User: An arginine sits among hydrophobic side chains on a strand face of my target, a pertactin-like passenger domain-containing protein from Escherichia coli. The binder is a nanobody, and both chains are numbered sequentially, without an antibody numbering scheme.

Target: GVLHFLYNSSANYSGTLYGTGSLNLDGGKLTLSGNFSQDSGIFIQNHGTMIMDNLRAMANVTIEPDATLRLENGSLLAGRITGDGKKGGNLIVADSVWKLSGDSTINSLDMSNGTVDFHSIQSPQFKTKLEGVTLNIGQLSGNGTFLMNTDIASYTGDKLNITGNANGNFVLNIKNTGQEPVSPGNPLPVVYTGGGDAEFTVNGVKVDAGVREY

Starting nanobody: QVKLEESGGGLVQAGGSLRLSCAASERKFIFYLSAWFRQAPGAEREFVAVISSIDGKTYYADSVKGRFTISRDNAKVTVYLQMNNLKREDTAVYFCAVKDYLDDDDLIKNVDYWGQGTQVTVSS

Here is the predicted structure of the unmutated complex.
Amino acid sequence: GVLHFLYNSSANYSGTLYGTGSLNLDGGKLTLSGNFSQDSGIFIQNHGTMIMDNLRAMANVTIEPDATLRLENGSLLAGRITGDGKKGGNLIVADSVWKLSGDSTINSLDMSNGTVDFHSIQSPQFKTKLEGVTLNIGQLSGNGTFLMNTDIASYTGDKLNITGNANGNFVLNIKNTGQEPVSPGNPLPVVYTGGGDAEFTVNGVKVDAGVREY
Amino acid sequence: QVKLEESGGGLVQAGGSLRLSCAASERKFIFYLSAWFRQAPGAEREFVAVISSIDGKTYYADSVKGRFTISRDNAKVTVYLQMNNLKREDTAVYFCAVKDYLDDDDLIKNVDYWGQGTQVTVSS
């Protein structure tokens, strides 16, 4: 089924919401706490604001432009976030974790001690090949951590593309899950930014804003 | 309390098929990676198959690829292992295992819950 919230005001729900359908927020403000999973995901539209407040969620999310998803107070979201064929909406990650399950596109990302974890099943017992995940962001601001994986020898891995400005302080922890190249080769681009004054610390080394490679 | 309950084991002739089931006691396990491991007498427990809770991706040990299929039913909170074209070397106790998908740890090192195991014996 479909859970519709059609509000020009706010509502709160605390508890467990599991299902095989979707949750559609059409305007207004909805705060969820507890546990959440919908197989068809979450849709935030018509300037709606969804707040995940200490929520454990497994869902893909579609955010229209000018709509907002906020993760706060230790929330965990596992899923991809897209803009339904558009540039996407606005994401805020505050003291929370977003585990990407696939390529994602958002208009703006603001972080306040947030973590974006490019989740990838990488384990010797599985022998899985790294399937890089690309996150496209219009604007990046705040402070937080990106956990990323790469296979330098095969030139594959997670990518963080910021088409506009990045401002603030960010930590990138990049793990090489493959073999090191035998010789120096072309750099593998893992972060791109169109501008801004952000300071990136990549595996413990501070760098200026702009394109950084592993 | 029993967290994971396996069923479907038994005696089967080589070339035959069995379907194992692992029913979870709590709905929170829909957030978990679900896997099957097996242990032959005198051997270490080894990975068989895993299914991801969020994207449904599956991964198999090379020794069972093409013959075994892992699947899940979220409504029943149950994971299945369809075992086809069974061989004598598939004889083992099969264990259901789950690990919180939102945890960063290696599945082998830090399984959260194990089932009690179900015996599969392949004769001839």

How do they meet?

Expert: Every structure and outcome here is computed, not measured. That arginine is the target's Arg56, which pairs with the binder's Asp100 in CDR3. CDR1 lies against the target's Tyr18 and Met58, CDR2 runs from Met58 toward Glu131, and the rest of CDR3 reaches from Leu76 to Phe126. Each design is compared with its parent, the best design so far.

User: Would the binder's Leu102→Met variant, in CDR3, bind less well than the parent?

Expert: No, it is predicted to bind about as well, so the parent stays. Leucine touches the target's Leu76, Ala78 and Lys99. The more flexible methionine keeps those and reaches Arg56, apparently to little benefit.

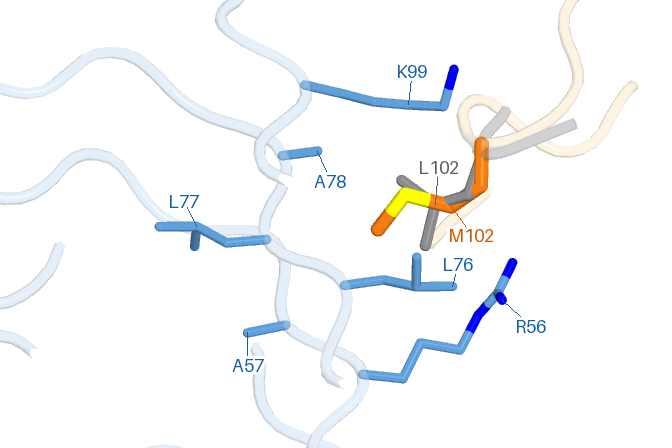
Leu102→Met near the target's Arg56, Leu76, Ala78 and Lys99, with the old side chain gray, the new one orange and target residues blue. Throughout, dashed lines are the polar contacts of just the one model drawn; some don't hold up in repeat predictions, and the text doesn't count them.

User: Is Asp100→Lys likely to hurt the interaction?

Expert: Yes, it is predicted to hurt, and it is dropped. Aspartate forms a salt bridge with the target's Arg56, and lysine would bring a second positive charge there. Repulsion is plausible, but the variant's placement is too uncertain to read its contacts.

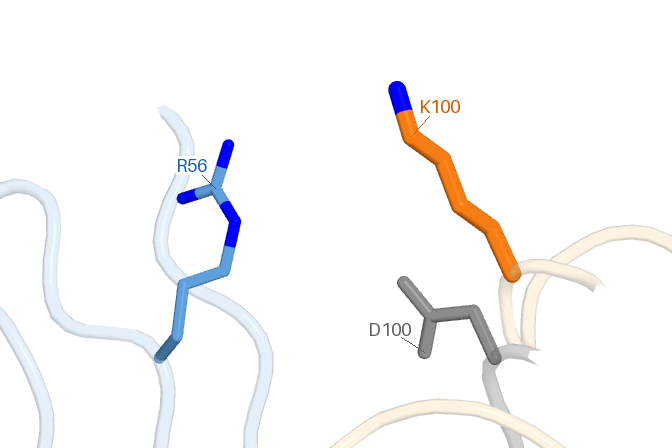
Asp100→Lys beside the target's Arg56.

User: Does Tyr101→Pro, next along CDR3, strengthen or weaken the complex?

Expert: Neither, in the prediction, so tyrosine stays. Its ring rests against the target's Ala78 and His119. Proline gives those up but touches Met58 and makes a backbone hydrogen bond to Lys99, which may compensate.

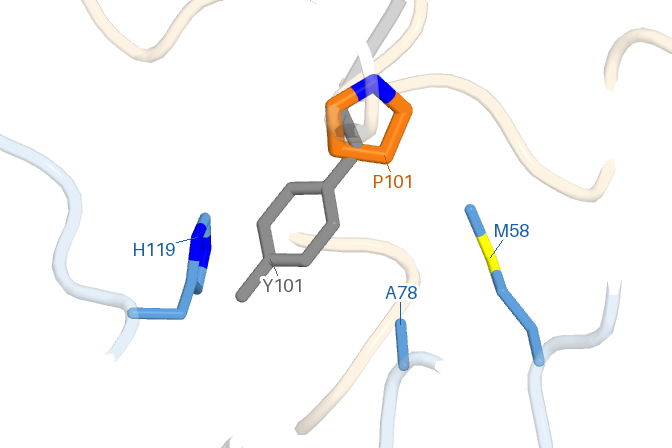
Tyr101→Pro with the target's Met58, Ala78 and His119.

User: Were the binder to carry Asp100→Lys + Asp106→Glu, how would it fare?

Expert: Likely worse than the parent, which is kept. The parent's Asp106, also in CDR3, hydrogen-bonds to the target's Ser123 and Gln125, but this variant has no reliable pose to compare. Lys100 is already unfavorable alone, so the longer glutamate's own effect is unknown.

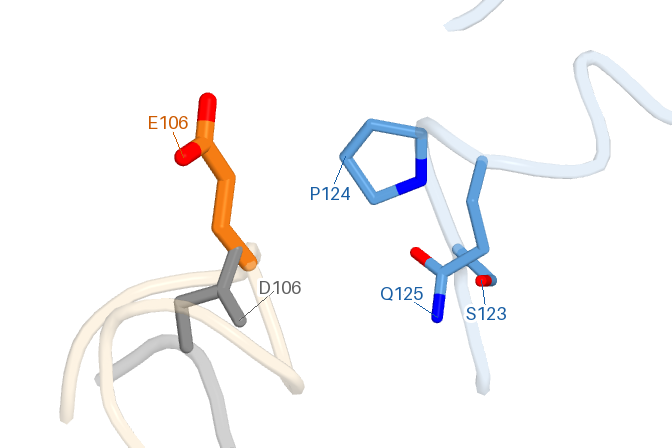
Asp106→Glu near the target's Ser123, Pro124 and Gln125.

User: Would Phe31→Tyr, in CDR1, bind less well?

Expert: No, predicted binding is about the same, and the parent is unchanged. Phenylalanine lies across the target's Tyr18, Phe36, Ser37, Ala57 and Met58. Tyrosine retains Tyr18, Ser37 and Met58, and its added hydroxyl finds no hydrogen bond to the target in this pose.

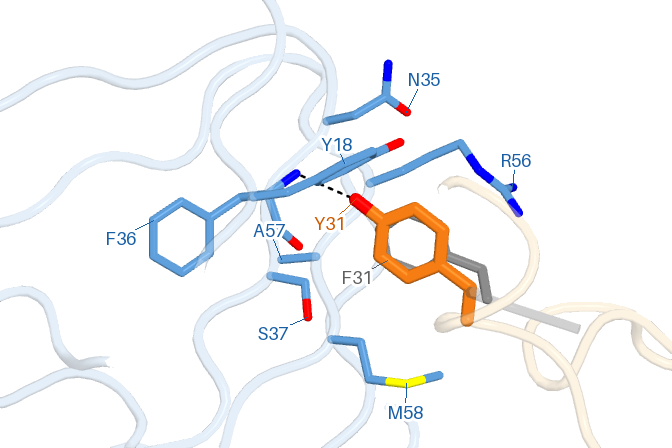
Phe31→Tyr among the target's Tyr18, Phe36, Ser37, Ala57 and Met58.

User: Is Leu102→Val likely to hurt?

Expert: No, the predicted interaction stays about level, and leucine remains. The shorter valine loses the target's Leu76 and Ala78 and only grazes Lys99. The binder shifts, and its backbone at Lys28 and Phe29 gains hydrogen bonds to the target's Tyr18, perhaps offsetting the loss.

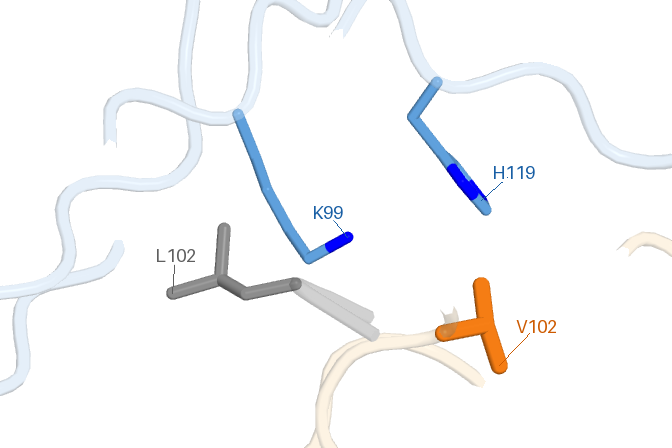
Leu102→Val near the target's Lys99 and His119, with the old binder overlaid on the new pose.

User: Does Ile30→Val + Phe31→Tyr, both in CDR1, strengthen or weaken the complex?

Expert: It is predicted to strengthen it, and this design becomes the parent. Valine keeps isoleucine's contact with the target's Tyr18 and adds Ser37. The pose shifts, and Tyr31 now hydrogen-bonds to Tyr18 and the backbone of Arg56 while still touching Met58. In CDR2, Ile54 gains the target's Ala59 and Asn60.

Tyr31 alone makes no difference, so the smaller neighbor may let it settle where its hydroxyl is useful. Val30 has no test of its own, so the gain belongs to the pair.

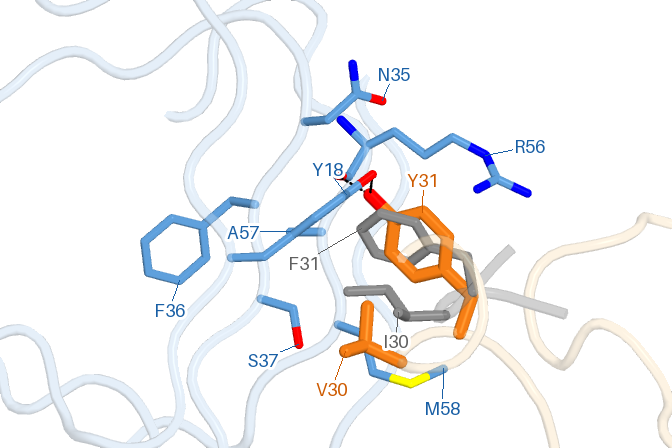
Ile30→Val + Phe31→Tyr with the target's Tyr18, Ser37, Arg56 and Met58.

User: Were this parent to carry Leu102→Trp, how would it fare?

Expert: Likely better, and tryptophan is carried forward. Leucine now touches the target's Arg56, Leu76 and Ala78, and tryptophan extends to Lys99 as well. Its broad indole ring probably suits a hydrophobic patch bordered by the long side chains of arginine and lysine. The gain comes even though the binder's Lys57 and Tyr59 lose their polar links to the target's Glu131.

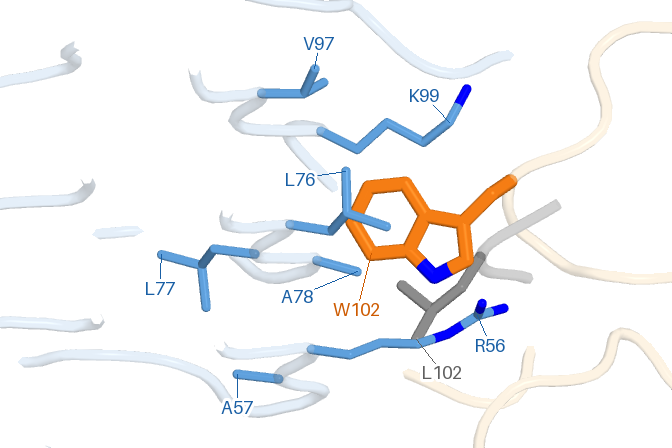
Leu102→Trp against the target's Arg56, Leu76, Ala78 and Lys99.

User: Would Asp100→Asn + Leu107→Ile, both in CDR3, bind less well?

Expert: Yes, far less well in the prediction, so neither is kept. Asparagine resembles aspartate in shape but lacks its charge, and the salt bridge to the target's Arg56 gives way to no stable contact. Isoleucine touches the target's Phe126 just as leucine does. The lost charge is the likelier cause, though the mutations are not separated.

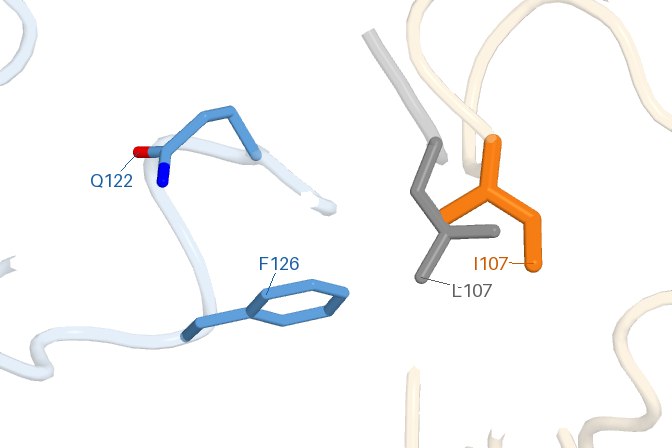
Leu107→Ile near the target's Gln122 and Phe126.

User: Is Trp102→Leu + Asp106→Asn likely to hurt?

Expert: Yes, it likely hurts, and the parent stands. Leucine keeps the target's Leu76 and Ala78 but lets go of Arg56 and Lys99. In this parent Asp106 only brushes the target's loop from Gln122 to Pro124, and asparagine makes no lasting contact. Undoing the tryptophan gain could account for the result, leaving asparagine's share unclear.

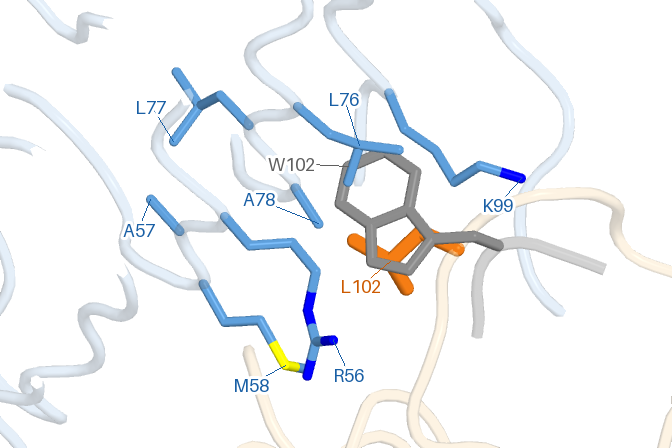
Trp102→Leu with the target's Arg56, Leu76, Ala78 and Lys99.

User: Does Tyr59→Phe + Tyr101→Ala strengthen or weaken the complex?

Expert: It is predicted to weaken it greatly, and both are discarded. In CDR2, Phe59 keeps tyrosine's contacts with the target's Ile121 and Phe126 and adds Thr128. Tyr101 spans the target's Met58, Ala78, Lys99 and His119, whereas alanine holds none of them. That points to position 101, without proving it. Proline, tolerated there in the starting design, at least makes substitute contacts.

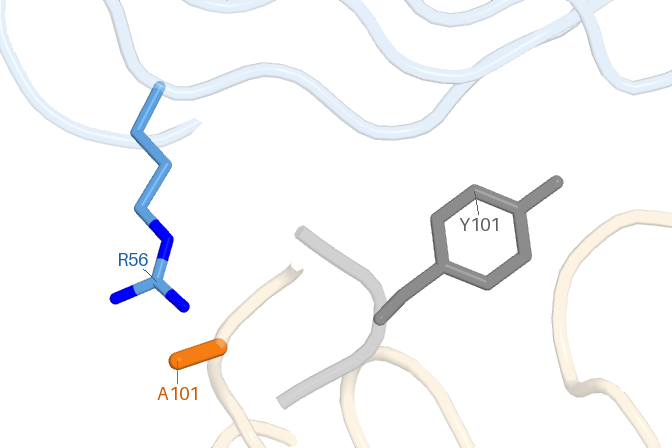
Tyr101→Ala near the target's Arg56, with the old binder overlaid on the new pose.

User: Were the binder to carry Trp102→Tyr, how would it fare?

Expert: Likely far worse, so tryptophan stays. Tyrosine loses the target's Arg56, Leu76 and Ala78, and only skims Lys99. The binder shifts, pulling its Tyr31 away from the target's Tyr18 and the Phe36 backbone. An aromatic ring is evidently not enough. Size alone does not explain it either, since valine is tolerated in the starting design. Tyrosine's shape or hydroxyl may fit this patch poorly.

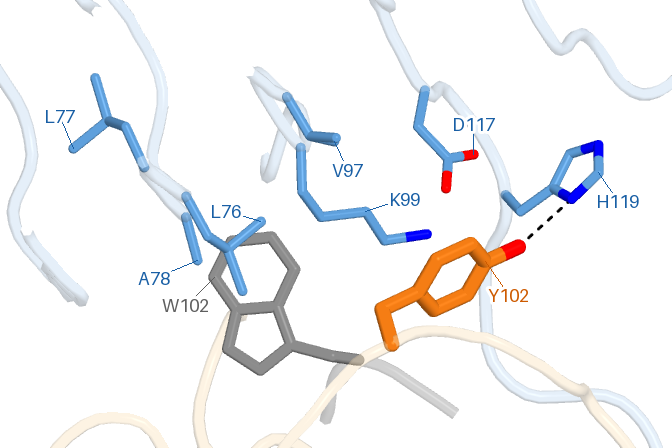
Trp102→Tyr near the target's Leu76, Ala78, Lys99 and His119.

User: Would Leu33→Tyr + Leu107→Tyr bind less well?

Expert: No, it is expected to bind about as well, and the parent is retained. In CDR1, Tyr33 touches the target's Ile121 as leucine does, while Tyr107 loses leucine's contact with Phe126. The binder adopts a different pose, so these contacts do not explain the tie.

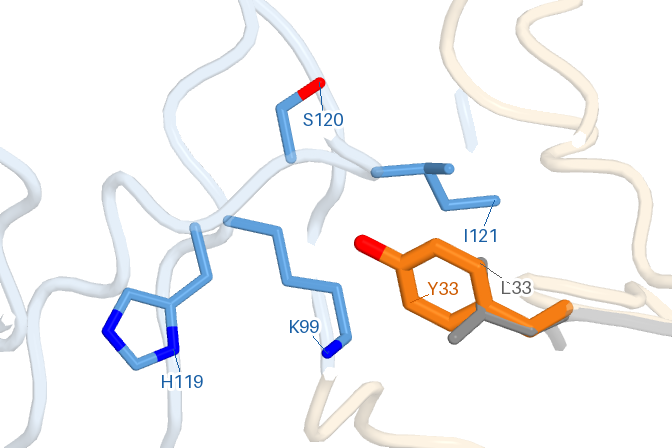
Leu33→Tyr near the target's His119 and Ile121, with the old binder overlaid on the new pose.

User: Is Asp104→Asn, in CDR3, likely to hurt?

Expert: No, it is predicted to help a great deal, and this design becomes the parent. Aspartate forms a salt bridge with the target's Lys99 but also sits close to the like charge of Asp117. Neutral asparagine, whose amide can both donate and accept, hydrogen-bonds to both. The binder's Tyr101 also gains a backbone hydrogen bond to Lys99. Relieving the repulsion seems worth more than the salt bridge.

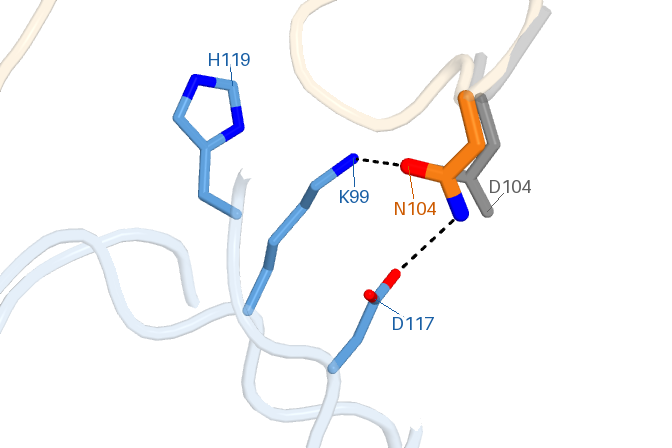
Asp104→Asn with the target's Lys99, Asp117 and His119.

User: Does Tyr31→Phe strengthen or weaken the complex?

Expert: It sharply weakens the predicted complex, so tyrosine is kept. Tyr31 lies against the target's Tyr18, Arg56 and Met58 and hydrogen-bonds to the backbone of Phe36 and Arg56. Phenylalanine loses those bonds, the pose shifts, and only a faint contact with Met58 remains. The hydroxyl, which makes no difference in the starting design, appears to anchor CDR1 in this one.

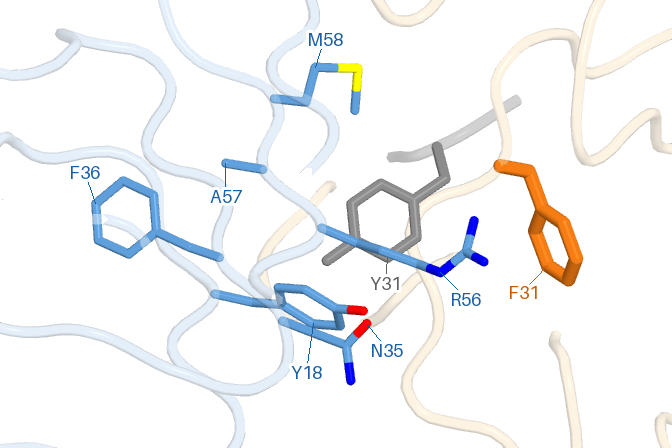
Tyr31→Phe among the target's Tyr18, Phe36, Arg56 and Met58.

User: Were the binder to carry Tyr101→His, how would it fare?

Expert: Likely much worse, and the parent holds. The smaller, more polar histidine keeps neither tyrosine's contacts with the target's Met58, Ala78, Lys99 and His119 nor its backbone hydrogen bond to Lys99. The binder shifts, and its Arg27 and Tyr31 leave the target's Tyr18, suggesting that position 101 helps seat CDR1 too.

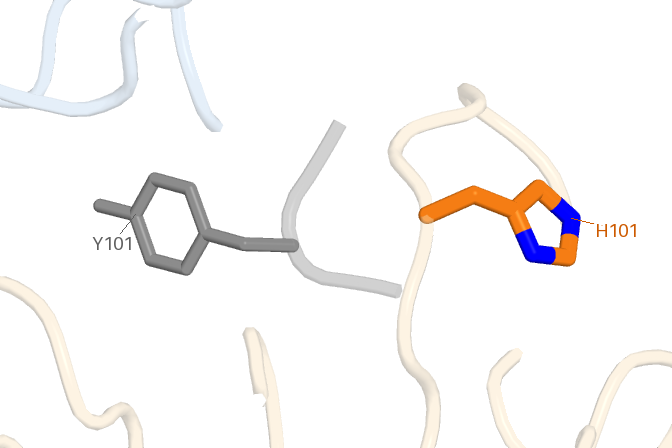
Tyr101→His, with the old binder overlaid on the new pose and no target residue close enough to draw.

User: Which design is best overall?

Expert: The one carrying Ile30→Val + Phe31→Tyr + Leu102→Trp + Asp104→Asn. It is predicted to bind far better than the start, with a confidently modelled interface.

Final nanobody: QVKLEESGGGLVQAGGSLRLSCAASERKFVYYLSAWFRQAPGAEREFVAVISSIDGKTYYADSVKGRFTISRDNAKVTVYLQMNNLKREDTAVYFCAVKDYWDNDDLIKNVDYWGQGTQVTVSS

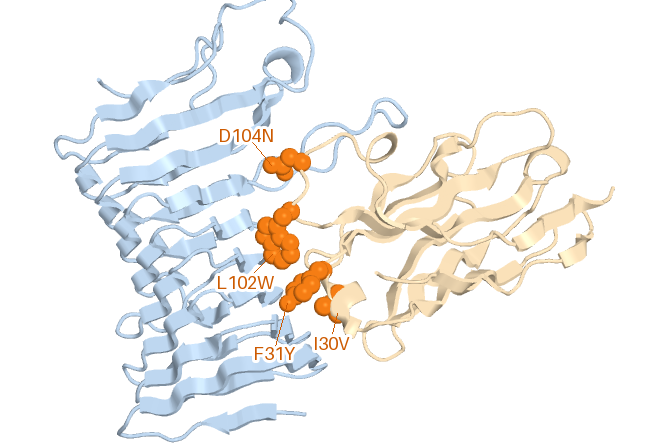
The final complex, with the target pale blue, the binder pale orange and the side chains that differ from the start as orange spheres.

User: What does this target want from a binder?

Expert: The predictions favor a negative charge at binder position 100, facing the target's Arg56, but a neutral amide at 104, between its Lys99 and Asp117. Aspartate to asparagine is therefore no general rule, because the charges nearby matter.

They also favor tryptophan at 102 over the target's Leu76 and Ala78, and tyrosine at 101 spanning Met58 to His119. In CDR1, they favor Val30 together with Tyr31, whose hydroxyl reaches the target's backbone. Binder positions 33 and 107 appear more forgiving.

In this pose, they argue against lysine at 100, an acid at 104, tyrosine at 102, histidine at 101 and phenylalanine at 31. Asparagine at 100 and alanine at 101 also look risky, though each appears only alongside another mutation.